# Pairing a minibinder with the beta subunit of glycine–tRNA ligase

An exposed strand edge poses a mixed chemical problem: its backbone needs hydrogen-bond partners, while the greasy side chains beside it need cover from water. This site, on the beta subunit of glycine–tRNA ligase from Pseudomonadota, combined such an edge with helices and an acidic loop. Nothing was assayed; all structures and binding effects here were predicted by a model.

Target: MSQLLIEIFSEEIPARMQQGGARDLERIASDAFKKAGLTWDSLTTYGGPRRLTLVVEGLPTATPDLNEELKGPKTSAPAQALEGFLRKTGLTQDQLVERDGIYYAQVS

Starting 75-residue binder: SANKPGNRFRVRIRLAKKQRRILAPVLKDVLGLSPEQRRELAESDASEVVFFFSRAQIERPDKAAGLAILAKAQQ

This is the structural model for those sequences.
């Protein structure tokens, strides 16, 4: 389970605006996560005199391979090898990255 | 230090390293990060990432609405 914490420090926030600022941050963050297709277990904001805080629990962990690329065939390989790789990854050739004569599929 | 009086804004972000590539583009939308800040967030080994913004940077039309809240609160 992973937590996101964002703290936004600023000059003094008037007391009457602290909850409104926190609610706006909540709306903006939830809209951005929904647009990205992400789910969460809880999303909480806090408003204080010099900070707004966002805490999100249950965001997807990158448990398969946030920073990995799947190594594909060489660019010189027979078309059958490329076709198999595309079927396995669910991608089209235009979605692959070519580097050093090798196709890679990025895992986002 | 980042505690000077004035219209400076300091944003502190903590998230697991494994989540950074997925969340960096989303947090760019929440916070209005530059391309360089988005890359630093995605690739840093630090347990937290800290960015600084001026009031003018927050008030630009291309900034994400998350920081615009603070500009309104400061009026």
């Amino acid at each position: 389970m992973s937590q996101l914490l964002i703290e936004i420090f600023s000059e003094e926030i008037p007391a009457r605006m602290q909850q409104g600022g926190a609610r706006d941050l909540e709306r903006i963050a939830s809209d951005a996560f929904k647009k990205a297709g992400l789910t969460w277990d809880s999303l909480t904001t806090y408003g204080g005199p010099r900070r707004l805080t966002l805490v999100v629990e249950g965001l997807p962990t990158a448990t398969p391979d946030l920073n990995e690329e799947l190594k594909g065939p060489k660019t010189s390989a027979p078309a059958q090898a490329l076709e198999g790789f595309l079927r396995k990854t669910g991608l089209t050739q235009d979605q692959l990255v070519e580097r050093d004569g090798i196709y890679y599929a990025q895992v986002s | 230090s980042a505690n000077k009086p004035g219209n400076r804004f300091r944003v502190r972000i903590r998230l697991a390293k494994k989540q950074r590539r997925i969340l960096a583009p989303v947090l760019k939308d929440v916070l209005g990060l530059s391309p360089e800040q988005r890359r630093e967030l995605a690739e840093s080994d630090a347990s937290e990432v800290v960015f600084f913004f001026s009031r003018a940077q927050i008030e630009r039309p291309d900034k994400a609405a998350g920081l615009a809240i603070l500009a309104k609160a400061q009026q």

Binder R10, R12 and R14, in strand 1, paired with the backbone of target F9, E7 and L5. Helices 1 and 4 covered neighbouring hydrophobic surface. Each candidate was compared with the parent sequence, the best design up to that point. Residues below are the binder's unless labelled as the target's.

## R12N/K17S

So here's the deal with R12N/K17S: predicted binding was about the same. Asparagine kept the backbone bond to target E7 but gave up arginine's salt bridge to it. It also removed a positive charge near target R51, so lost attraction and relieved repulsion may have cancelled. Position 17 made no steady contact either way.

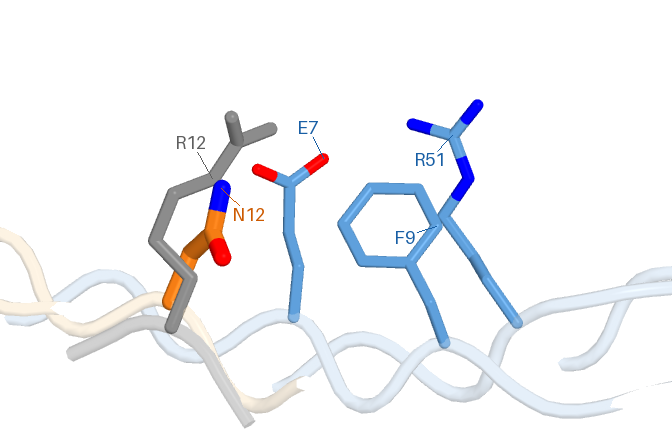
R12N beside target E7, F9 and R51, with the old side chain gray, the new one orange and target residues blue. The close-ups each come from a single predicted structure, whose polar contacts are dashed; the text counts only contacts that most of the models share.

## R12N/K72M

With R12N/K72M engineered in, the target was expected to find an essentially unchanged partner. N12 again preserved strand pairing without the salt bridge. In helix 4, K72 had only grazed target M17, and methionine likewise skimmed target M17 and D24, burying little.

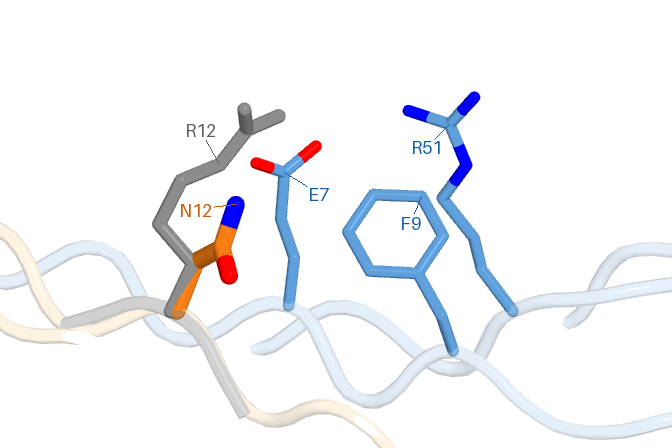
R12N with target E7, F9 and R51.

## V11L/L31Q

With V11L/L31Q present, the modelled hold loosened. V11 had packed against target I8, whereas leucine, which generally favors strands less, only brushed it. Q31 still reached target I6 and added I8, but placed a polar amide against hydrocarbon. Either change could have been responsible.

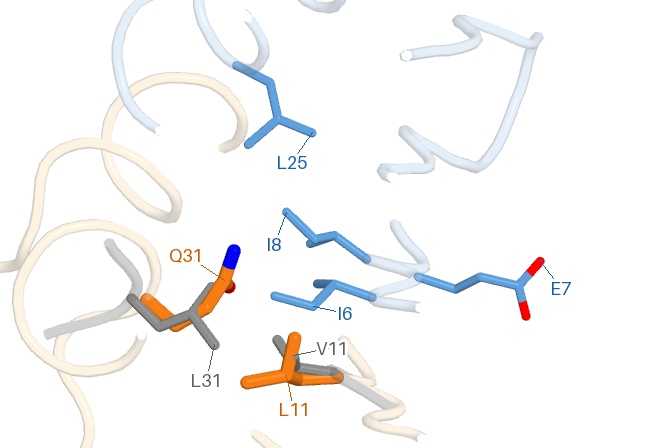
V11L and L31Q near target I6, E7, I8 and L25.

## K17L/R20F

For K17L/R20F, computed binding was diminished. Neither helix 1 position made steady target contact before or after. Elsewhere, I13 lost target I6 and L27 lost target L4, while L23 gained packing. These contacts did not clearly explain the decline.

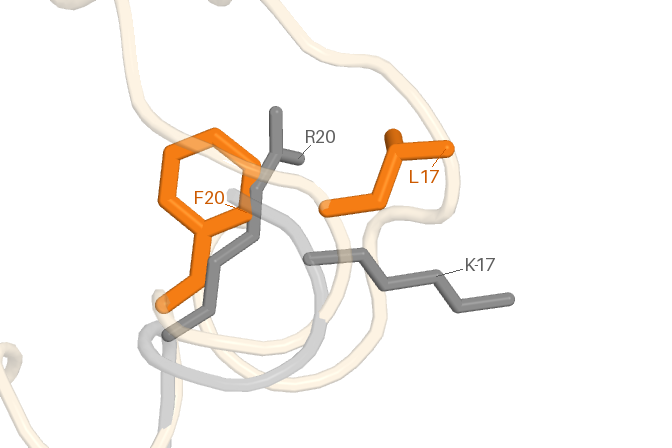
K17L and R20F, with no target residue close enough to be drawn.

## N7R/R12T

The N7R/R12T variant was predicted to bind about as well as the parent sequence. Loop residue 7 lost only a glancing touch on target E11. Threonine, like asparagine, kept the backbone bond to target E7 and packing on target F9, suggesting that the backbone mattered more here than the charge.

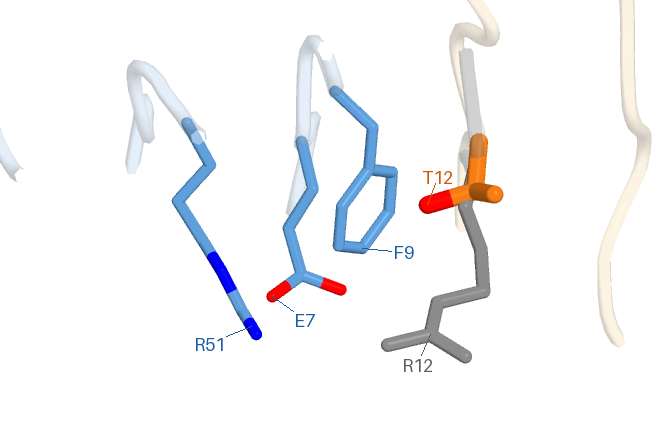
R12T with target E7, F9 and R51.

## R21G/A73Q

For R21G/A73Q, the prediction was much the same binding. Position 21 stayed off the interface. Q73 retained alanine's packing on target M17 and added a hydrogen bond to its backbone, perhaps only repaying the cost of taking an amide out of water.

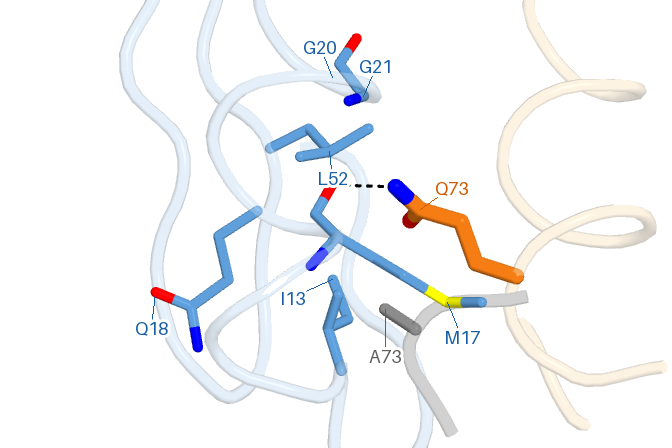
A73Q among target I13, M17, Q18, G20, G21 and L52.

## R21K/L70I

Adding R21K/L70I left the target with an equivalent predicted partner. K21 made no steady contact. In helix 4, isoleucine kept leucine's packing on target I8 and L52 but lost target S10 and I13, so the remaining hydrophobic cover apparently sufficed.

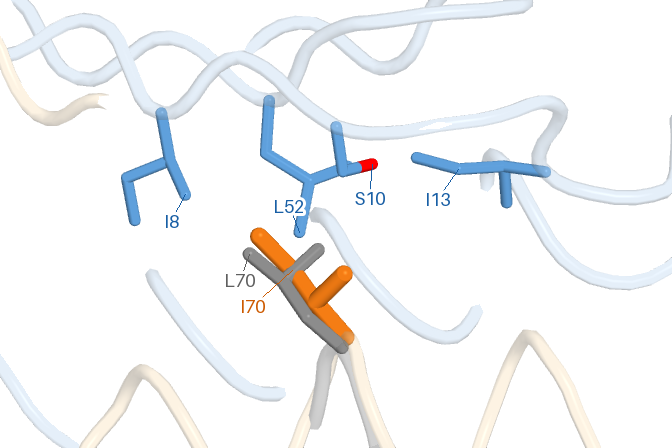
L70I against target I8, S10, I13 and L52.

## R20L/L27R

With R20L/L27R, the expected hold loosened drastically, and the model could no longer place the binder reliably. R20 had made no steady contact, but L27 had rested on target L4 and I6. Forcing a charge into that greasy patch was the likelier cause, though it was not tested alone.

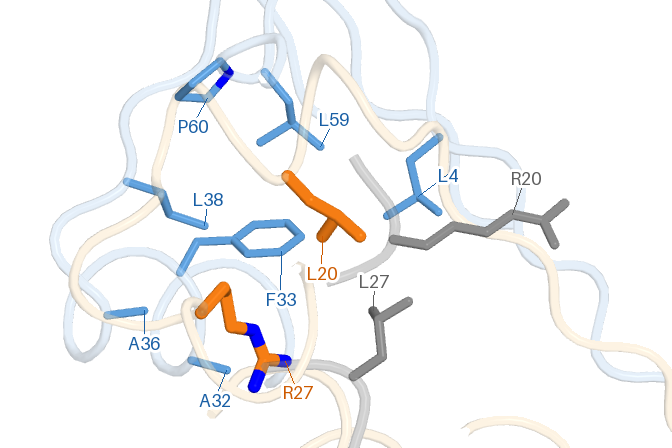
R20L/L27R laid onto the parent sequence's pose, with target L4, A32, F33, A36, L38, L59 and P60.

## R8K/I13V

In R8K/I13V, predicted binding was preserved. Lysine kept the loop's positive charge and light touch on target F9 and S10. Valine, smaller than isoleucine but also branched and suited to strands, still packed on target I6.

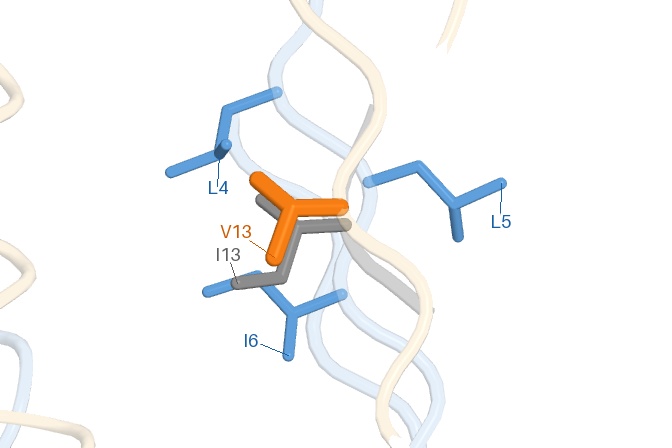
I13V beside target L4, L5 and I6.

## F9N/A16L

F9N/A16L was computed to bind about equally well. F9 had packed on target S10, whereas asparagine only skimmed that region, so the ring appeared dispensable here. Loop residue 16 remained peripheral, with leucine grazing target Q3 and T61.

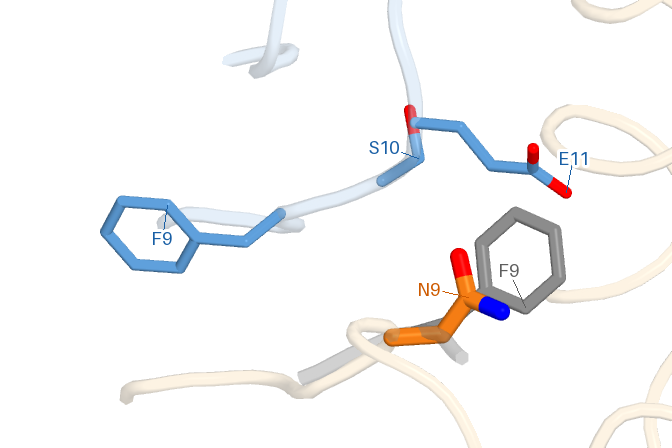
F9N near target F9, S10 and E11.

## I13W/Q74N

I13W/Q74N came out worse in predicted binding. Tryptophan lost isoleucine's packing on target I6. The shorter N74 kept a hydrogen bond to target S10 but no longer reached the backbone of target E11 and E12. The pose shifted, with R8 replacing R10 as the backbone partner of target F9. Excess bulk, lost reach or both may have displaced it.

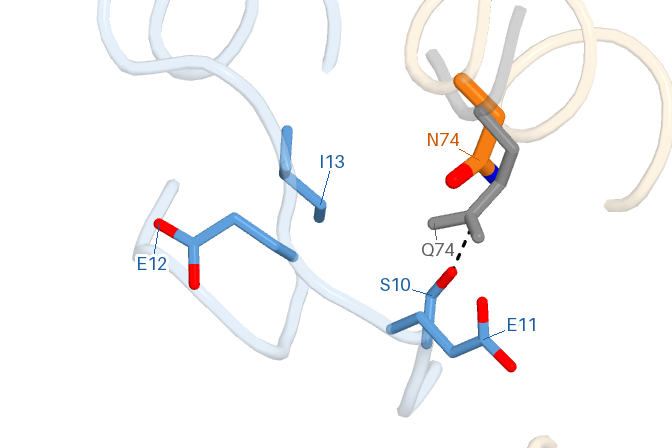
Q74N beside target S10, E11, E12 and I13.

## N7K/D29P

Given N7K/D29P, the target was predicted to find a comparable partner. K7 made no steady contact, and P29, like aspartate, only brushed target A32, along with I28. Proline often disrupts helices, but this spot near the end of helix 1's contact stretch seemed to accommodate it.

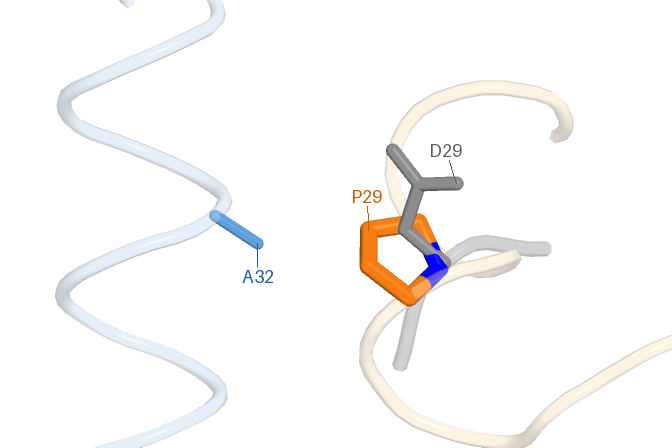
D29P near target A32.

## F9Y/L70I

With F9Y/L70I present, the modelled hold tightened, and this became the parent sequence. Tyrosine kept the packing on target S10, while I70 covered target I8, I13 and L52. L70I had been neutral alongside R21K, which hinted at a role for tyrosine, whose hydroxyl may suit the polar loop. An R8 salt bridge to target E11 appeared, but it had in neutral candidates too.

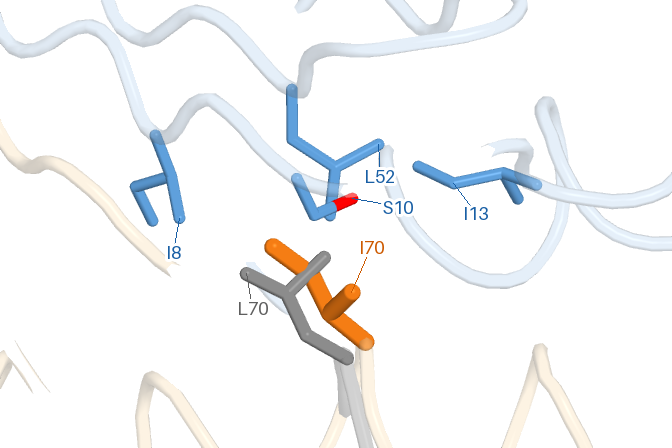
L70I with target I8, S10, I13 and L52.

## L23I/A73L

For L23I/A73L, predicted binding was enhanced, and both changes were carried forward. I23 kept leucine's contact with target L59. L73 extended alanine's footprint from target M17 to target I13 and G21. Since glycine leaves room on a helix surface, nonpolar filling was a plausible benefit, consistent with glutamine's neutral showing, though neither change was isolated. D29 also gained a salt bridge to target K35.

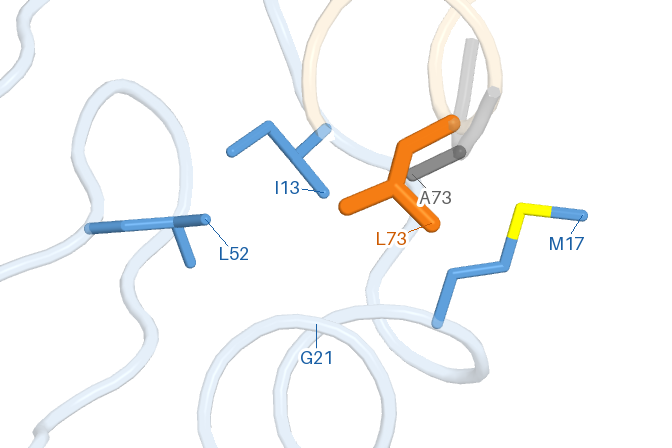
A73L against target I13, M17, G21 and L52.

## I22A/L31K

The I22A/L31K variant was predicted to bind far worse. Alanine abandoned the packing of I22 on target L38 and A62. Lysine kept target I6 but lost I8, bringing a charge to a hydrophobic surface. Helix 1 was thus probably weakened at both ends of its contact stretch.

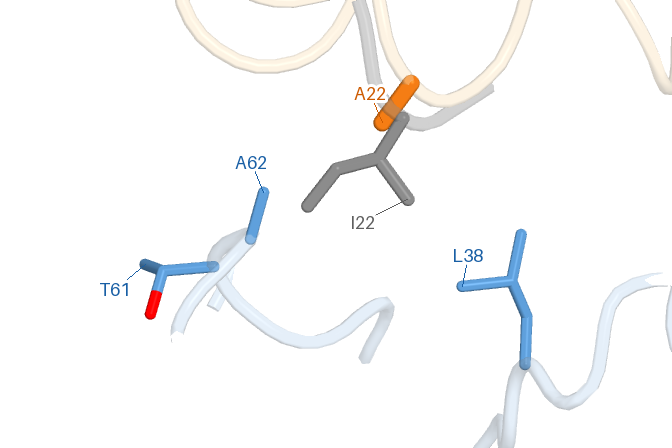
I22A near target L38, T61 and A62.

## Y9S/L31Q

For Y9S/L31Q, the forecast was far weaker binding. Serine traded the ring's packing on target S10 for a hydrogen bond to the backbone of target F9. Q31 still touched target I6 and I8. Every polar replacement of L31 had accompanied a decline, whereas a small polar residue at 9 had been tolerated once, making L31Q the stronger suspect.

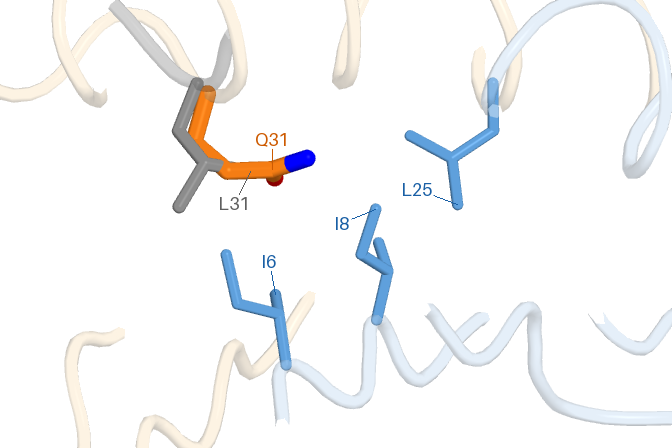
L31Q against target I6, I8 and L25.

## R8N/L15T

With R8N/L15T engineered in, the target was expected to find a tighter partner, and both changes were kept. N8 gave up the salt bridge to target E11, which Y9 now packed against. T15 retained leucine's contact with target L4, and I23 moved from target L59 onto L4. Local repacking may have helped, but the contacts offered no clear explanation.

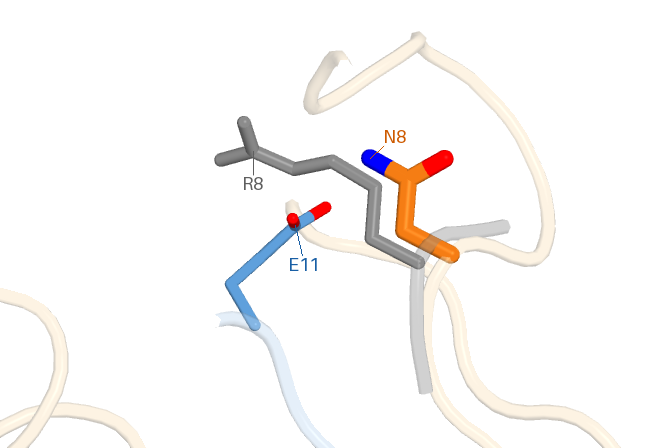
R8N beside target E11.

## What this target wants from a binder

The best design carried R8N/F9Y/L15T/L23I/L70I/A73L. Its interface was confidently modelled, and its predicted binding was far better than the start's.

Final sequence: SANKPGNNYRVRIRTAKKQRRIIAPVLKDVLGLSPEQRRELAESDASEVVFFFSRAQIERPDKAAGLAIIAKLQQ

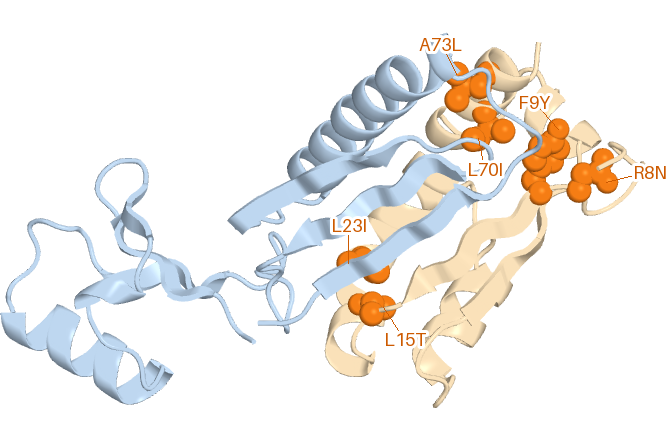
The final complex, with the target pale blue, the binder pale orange and side chains differing from the start as orange spheres.

The predictions favored a strand whose positions 10, 12 and 14 paired with target F9, E7 and L5, with compact branched residues at 11 and 13. Around it, they favored aliphatic side chains: I22 on target L38 and A62, I23 on target L4, L31 on target I8, and I70 and L73 over the patch spanning target I8, I13, M17, G21 and L52. Leucine also seemed worth keeping at 27, although its contacts faded in the final model. The target's S10–E12 loop appeared best served by tyrosine at 9 and glutamine's reach at 74.

Salt bridges from positions 8 and 12 looked optional. The changes to avoid, with the caveat that all were tested in pairs, were polar or charged residues at 27 and 31, shortening 22 or 74, bulkier residues at 11 or 13, and hydrophobic replacements at 17 and 20 together, away from the interface.